Side-chain requirements of a nanobody against a RelE/ParE family toxin

The target is a RelE/ParE family toxin from a type II toxin-antitoxin system of Bacteroidota. The site consists of a strand near its N-terminus, the helices beside it and part of a neighbouring strand. The binder is a nanobody, and residues are numbered sequentially along each chain, without an antibody numbering scheme. All structures and effects described here come from computational prediction, and none is measured.

Target sequence: MKRYTVVVSQTAERELSKLPARTVERIINVLKSLEQNPRPVSCRKLKGYKNLWRFRIGDYRVIYSIDDIILLVDVREAGHRKDIYNKL

Starting nanobody sequence: QVQLQESGGGLVQPGGSLRLSCIASGRTDEIHIMGWFRQVPGKERTFVSGITRILGSTYYVNSVKGRFTISRDRAKNTVYLQMNSLKPEDTAVYYCAAYDPSLRLYYWGQGTQVTVSS

The two are predicted to dock like this:
């Protein structure tokens, strides 16, 4: 079974820095798990976007893309559900 | 716009240890992965180990797992490769690398020689 490399974009990093510390810890744990399975049951593919996926932690959402050829997960956005889709 | 400077190479006996260091400077906030490649003369550079900037996830080629440990000091923009139980087949020039996946661009250091010989 292949292991994905999970990287966090500069935009997502800045967004994570604004979130409560406990929420960031929970997000980081899920991001680490994407290394083994980038499409967990709890994730959803975003309609209307090419190859964007999301998971949620409470009122927060994390959006990422998956490249199965190079085994890369790129975390694109993170933020409150009310704000996250405006950034796309 | 990223400069990488390696240090720590040298000559050791089989079974010995070395610690490589790589200091990054410049626009380091654009670097998402740092790590090490190695090159034997006449062959292409091959991946050895990498570490991601935010998650700190570590990656190793199978031949070095359990012997090499990559780590970082985020405050100093420095990545380390602790190499234990060195074998003659680890002999190579080791290059620090930094990768920006958005540009699909590698930055390289100058290289440091590691020689494992009786």
């Amino acid at each position: 079974m292949k292991r994905y490399t999970v990287v966090v974009s500069q935009t997502a990093e800045r967004e994570l820095s604004k979130l409560p510390a406990r929420t960031v810890e929970r997000i980081i744990n899920v991001l680490k798990s994407l290394e083994q399975n980038p499409r967990p049951v709890s994730c959803r593919k975003l309609k209307g976007y090419k190859n964007l996926w999301r998971f949620r932690i409470g009122d927060y959402r994390v959006i990422y893309s998956i490249d199965d050829i190079i085994l890369l997960v790129d975390v694109r956005e993170a933020g409150h559900r009310k704000d996250i889709y405006n950034k796309l | 716009q990223v400069q990488l400077q390696e240090s720590g190479g040298g000559l050791v006996q089989p079974g010995g240890s070395l610690r490589l260091s790589c200091i990054a400077s410049g626009r380091t906030d654009e670097i998402h992965i740092m790590g090490w490649f190695r090159q034997v003369p006449g062959k292409e550079r091959t991946f050895v180990s990498g570490i991601t900037r935010i998650l700190g996830s570590t990656y190793y080629v199978n031949s070095v797992k359990g012997r090499f440990t990559i780590s970082r000091d985020r405050a100093k923009n420095t990545v380390y490769l602790q190499m234990n139980s060195l074998k003659p087949e680890d002999t190579a020039v080791y290059y620090c690398a930094a990768y920006d996946p958005s540009l699909r661009l590698y930055y390289w250091g100058q290289g440091t020689q590691v020689t494992v010989s009786s």

In the starting model, CDR2 of the nanobody lies across the target's first strand and adjoining helices, CDR1 reaches target residues V7 to Q10, and CDR3 meets target V7 and L72. Each step makes one or more substitutions in the best design so far and is compared with that design.

Step 1. The substitution I54N replaces a CDR2 isoleucine that rests against target V8 and E13. Predicted affinity decreases sharply, and the starting design is retained. The variant has no reliable docked arrangement, so its contacts cannot be described. A small polar amide is probably a poor cover for the hydrophobic side chain of target V8.

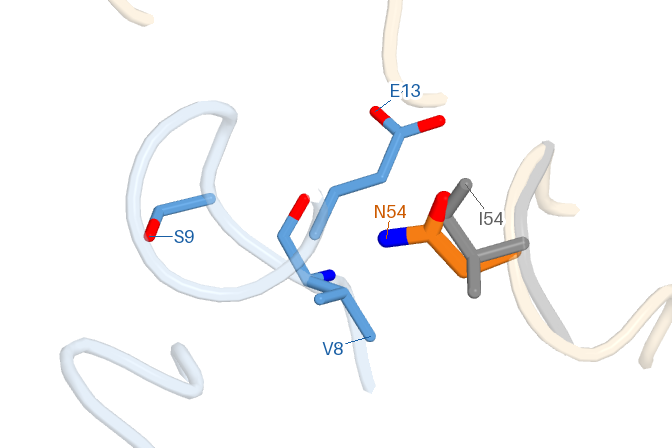
I54N laid onto the earlier design's pose near target V8, S9 and E13, with the old side chain gray, the new one orange and target residues blue. The close-ups each come from a single predicted structure, whose polar contacts are dashed; a bond that most other predictions lack is treated as absent in the text.

Step 2. Y59E changes a CDR2 tyrosine that lies against target R3 and T5 and hydrogen-bonds to target E35 and the backbone of target Y4. The result is a large decrease in predicted affinity, with no dependable pose, and the substitution is dropped. Glutamate lacks the ring's flat packing surface and may also be repelled by target E35.

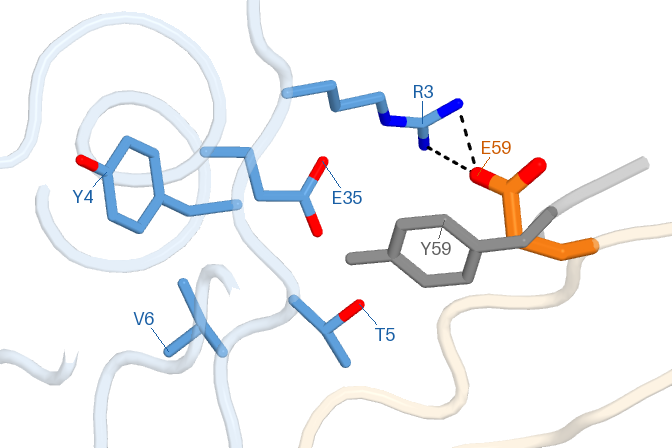
Y59E beside target R3, Y4, T5, V6 and E35.

Step 3. L55I+Y59L alters the same tyrosine along with a CDR2 leucine that sits among target V6, V8, I28 and L31. Predicted affinity again decreases steeply, so neither is kept. The complex cannot be placed with confidence. Leucine at 59 cannot supply tyrosine's side-chain hydrogen bonds, and isoleucine's earlier branch may fit poorly at 55, but the effects are not separable.

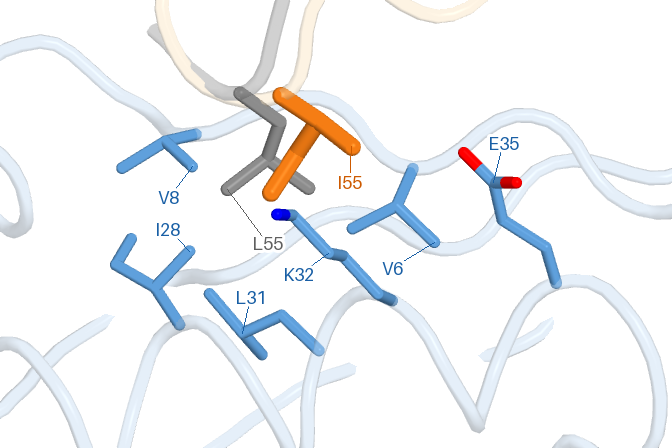
L55I among target V6, V8, I28, L31, K32 and E35.

Step 4. Y59H puts a smaller, polar aromatic ring in place of the tyrosine that spans target R3 to T5 and reaches E35. A large decrease in predicted affinity follows, the pose is uncertain, and tyrosine stays. Aromatic character alone seems insufficient, perhaps because histidine is too short to combine the same packing and hydrogen bonding.

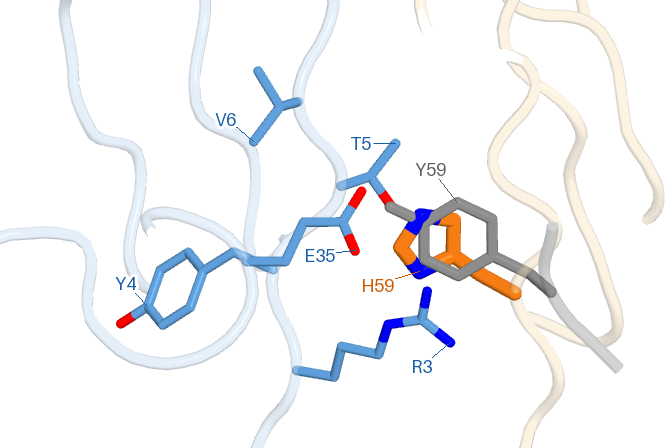
Y59H beside target R3, Y4, T5, V6 and E35.

Step 5. D29S+H32N acts on CDR1, where D29 hydrogen-bonds to target Q10, while H32 contacts target V7 and S9 and bonds to the backbone of target V8. Predicted affinity increases, and this variant becomes the best design so far. S29 only grazes target Q10, N32 retains the contact with target V7, and binder I33 now also reaches target T5. Smaller side chains may let the loop settle along the strand, although the contacts do not clearly explain the gain and neither substitution can be credited alone.

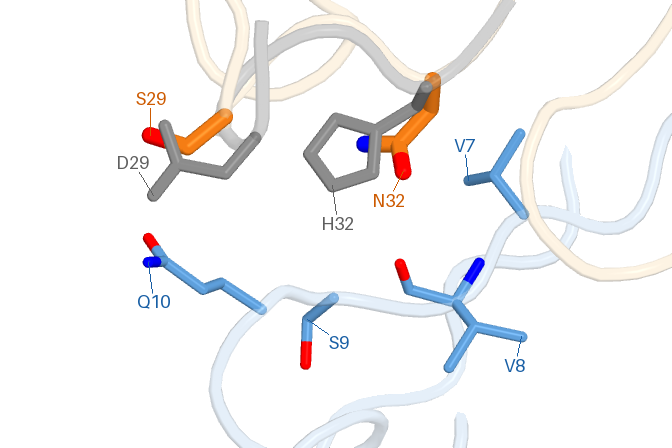
H32N and D29S near target V7, V8, S9 and Q10.

Step 6. I54F+T58E replaces the isoleucine on target V8 and E13, and a CDR2 threonine whose backbone bonds to target R3. The pair increases predicted affinity and is carried forward. F54 keeps the earlier contacts and extends to target L16 and I28, while binder L55 shifts from target I28 to K32. E58 makes the same backbone bond as before. The larger ring plausibly fills a hydrophobic hollow between the helices, though this step does not isolate it.

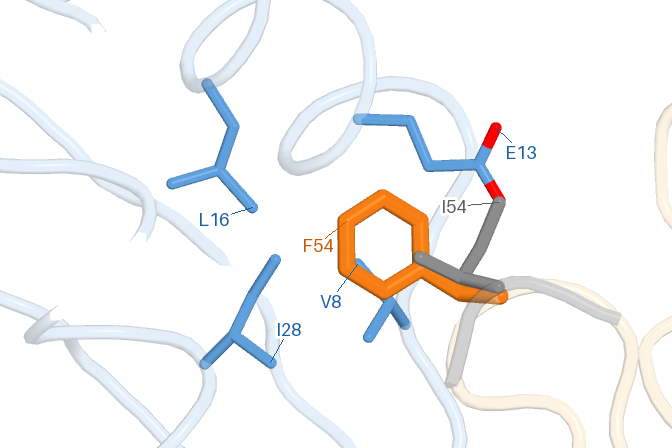
I54F with target V8, E13, L16 and I28.

Step 7. In E30I+Y106D, the CDR1 glutamate only brushes target Q10 and the CDR3 tyrosine has no persistent target contact. Predicted affinity is essentially unchanged, and the pair is not adopted. I30 remains marginal and D106 stays clear of the target, which probably explains why such different chemistry is tolerated.

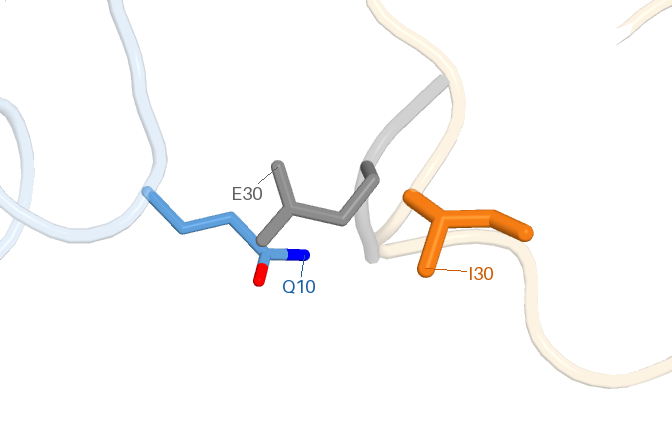
E30I near target Q10.

Step 8. R53Y+L55M changes two CDR2 residues: the arginine forms a salt bridge with target E13, and the leucine now contacts target V6, L31 and K32. Predicted affinity decreases greatly, and both are discarded. Y53 finds no stable partner, while M55 keeps target L31 and K32 but loses V6. Either the missing charge pair or the weaker packing against the strand could be responsible.

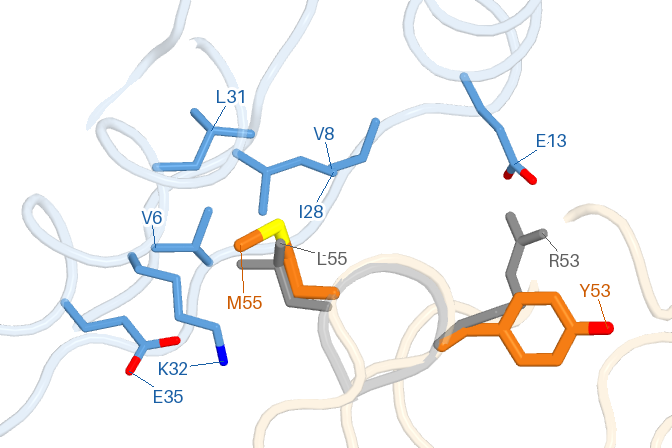
L55M and R53Y with target V6, V8, E13, I28, L31, K32 and E35.

Step 9. P101V replaces a CDR3 proline that, in the best design so far, only skims target V7 and L72. An increase in predicted affinity results, and valine is retained. V101 sits firmly against both residues. Its branched side chain, perhaps helped by release from proline's backbone constraint, appears to suit this hydrophobic patch better.

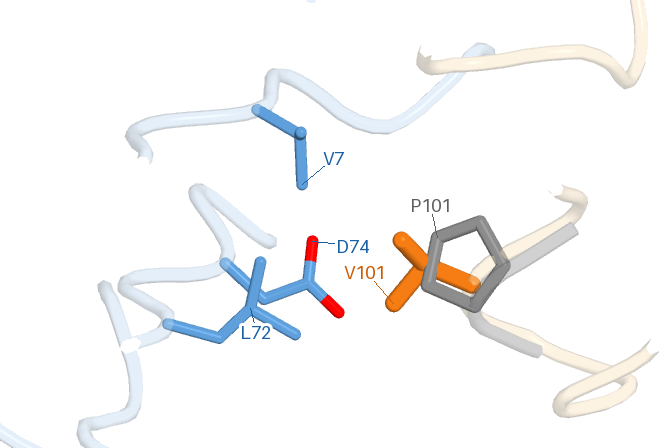
P101V near target V7, L72 and D74.

Step 10. M34T+E58T changes a CDR1 methionine with no lasting target contact and restores threonine at 58, where the backbone bonds to target R3. Predicted affinity holds about level, so the design from step 9 stands. T34 makes no regular contact and the backbone bond persists. The side chain at 58 seems to matter little, which suggests that F54 supplied the gain in step 6.

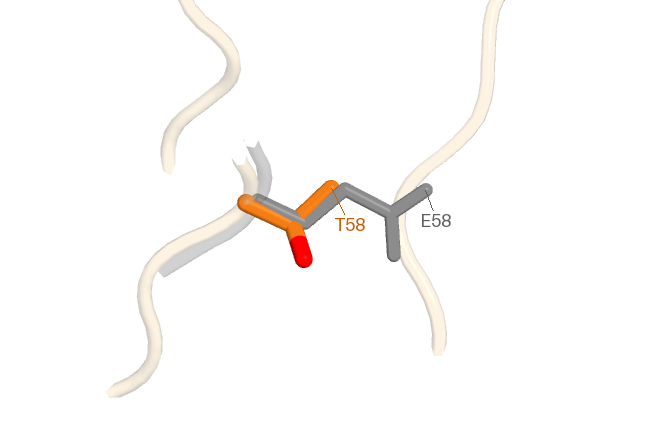
E58T, with no target residue close enough to be drawn.

Step 11. F54M+Y59E replaces the ring lying on target V8, E13, L16 and I28, and the tyrosine on target R3, Y4 and T5. There is a large decrease in predicted affinity, and the variant is set aside. M54 no longer reaches target I28, and binder L55 loses target K32. E59 forms a salt bridge with target R3 but gives up the tyrosine's packing and its bond to target Y4. Since Y59E alone was damaging in step 2, the cost of methionine remains uncertain.

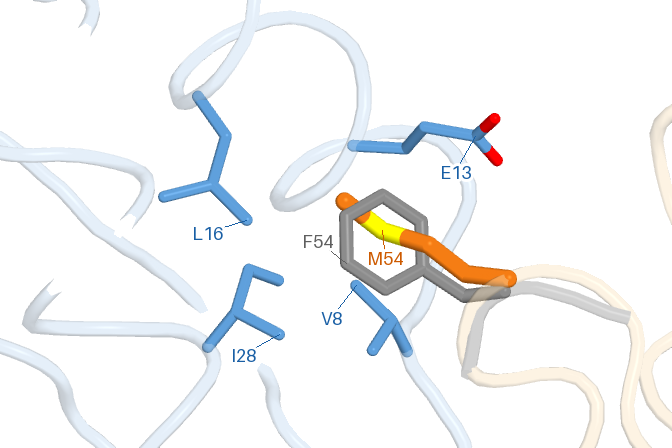
F54M with target V8, E13, L16 and I28.

Step 12. E30I+S102A pairs the position at the edge of target Q10 with a CDR3 serine that does not consistently meet the target. No appreciable change in predicted affinity results, and neither is kept. I30 still only grazes Q10 and A102 gains no partner, so both appear peripheral.

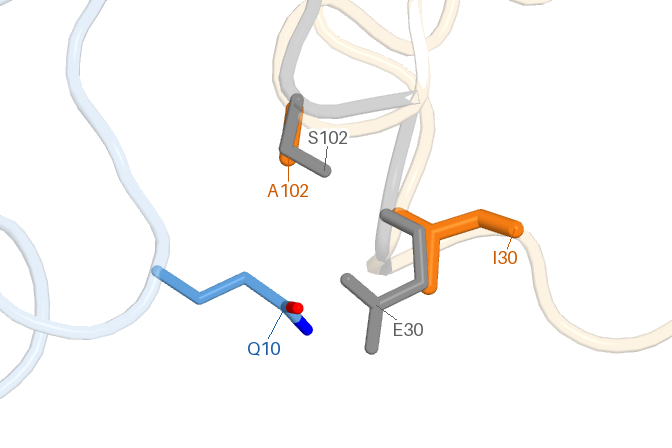
E30I and S102A, with target Q10.

Step 13. L103R+Y106D introduces opposite charges at two CDR3 positions that lack stable target contacts. Predicted affinity stays much the same, and the pair is not retained. Neither new residue engages the target, presumably because this stretch of the loop lies outside the interface.

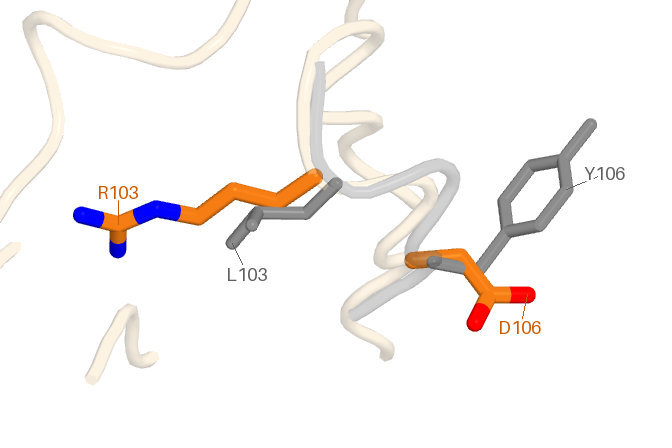
L103R and Y106D, with no target residue close enough to be drawn.

Step 14. E30I is made alone, at the glutamate that lightly touches target Q10. Predicted affinity is effectively unaltered, and glutamate remains. Isoleucine makes the same faint contact, supporting the view that its neutrality in steps 7 and 12 did not come from opposing effects cancelling.

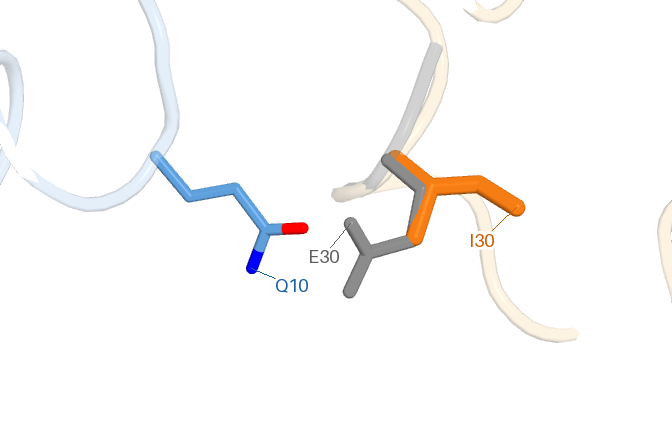
E30I beside target Q10.

Step 15. S57G+Y59K removes the CDR2 hydroxyl that hydrogen-bonds to target E35 and replaces the tyrosine along target R3 to T5. Predicted affinity decreases heavily, and both are rejected. No trustworthy pose is obtained. Glycine cannot make the side-chain bond and loosens the loop, while lysine lacks the ring and may be repelled by target R3, but their shares of the loss are unknown.

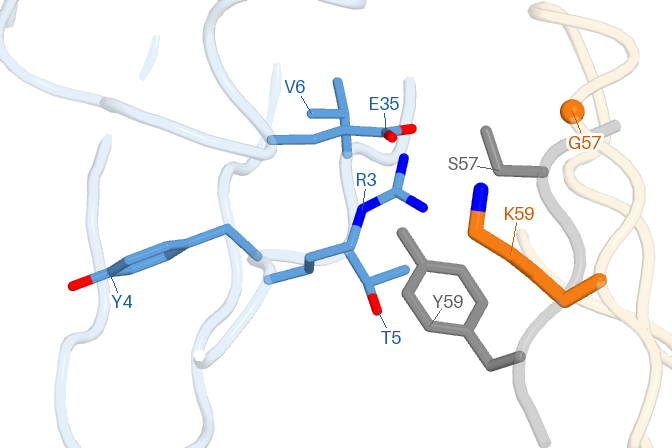
Y59K and S57G near target R3, Y4, T5, V6 and E35.

Step 16. L103R alone replaces a CDR3 leucine with no regular partner on the target. Predicted affinity remains about where it was, and leucine is kept. The arginine also fails to engage the target, consistent with step 13.

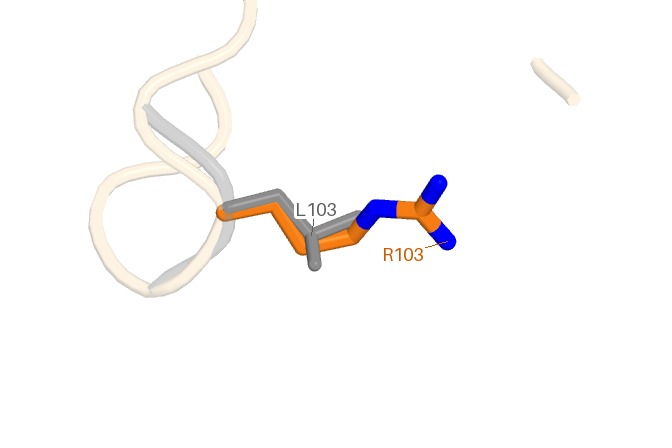
L103R, with no target residue close enough to be drawn.

Step 17. S29R+T52Y enlarges a CDR1 serine that grazes target Q10 and a CDR2 threonine that grazes target T5 and V6. The outcome is a steep decrease in predicted affinity, and the pair is dropped. The variant has no well-defined pose. Tyrosine may be too bulky so close to the target strand, although arginine could also contribute.

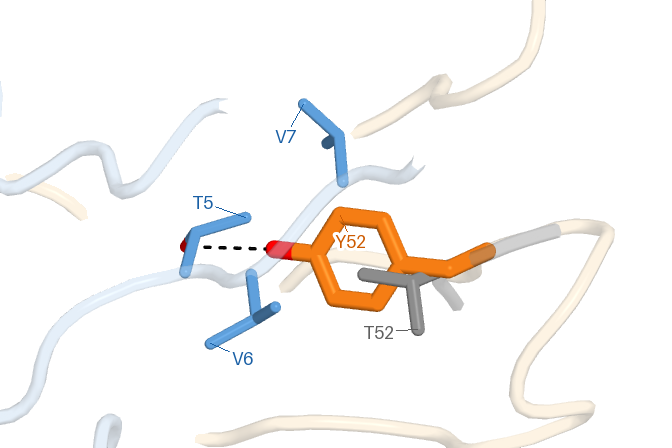
T52Y next to target T5, V6 and V7.

Step 18. L105R changes another CDR3 leucine without a sustained target contact. Predicted affinity shows no clear change, and the substitution is not adopted. R105 likewise finds no partner, so its charge probably has little to act on.

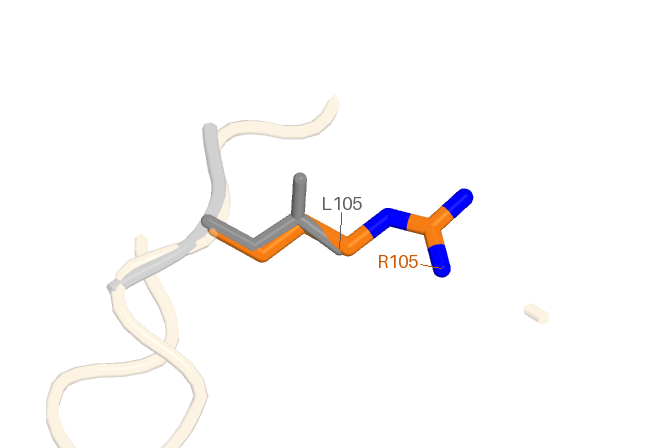
L105R, with no target residue close enough to be drawn.

The best design overall is that of step 9, which carries D29S+H32N+I54F+T58E+P101V. Its predicted affinity is far higher than that of the starting nanobody, and its interface is modelled with confidence.

Final nanobody sequence: QVQLQESGGGLVQPGGSLRLSCIASGRTSEINIMGWFRQVPGKERTFVSGITRFLGSEYYVNSVKGRFTISRDRAKNTVYLQMNSLKPEDTAVYYCAAYDVSLRLYYWGQGTQVTVSS

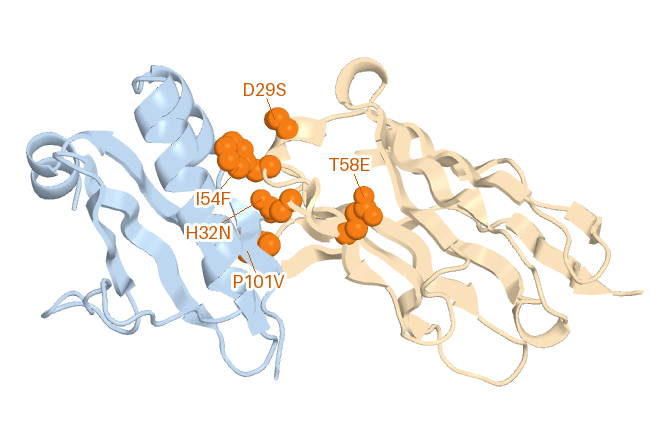
The whole final complex, with the target pale blue, the binder pale orange and the side chains that differ from the start as orange spheres.

The predictions favor a binder that covers the target's hydrophobic strand and helix surfaces, chiefly through CDR2. They favor phenylalanine at binder position 54, against target V8, E13, L16 and I28, and leucine at 55, against target V6, L31 and K32. Tyrosine is preferred at 59, along target R3 to T5, as every variant replacing it fares much worse. Binder R53 and S57 provide polar partners for target E13 and E35, though neither is tested alone, while position 58 bonds through its backbone and accepts threonine or glutamate. Valine at 101 suits target V7 and L72, and the favored CDR1 has serine at 29, with N32 and I33 lying on the strand.

The predictions argue against a small polar residue at binder position 54, against losing the tyrosine at 59 and, less certainly, against added bulk at 52 or 29. The substitutions tried at binder positions 30, 34, 102, 103, 105 and 106 are tolerated but bring no predicted gain.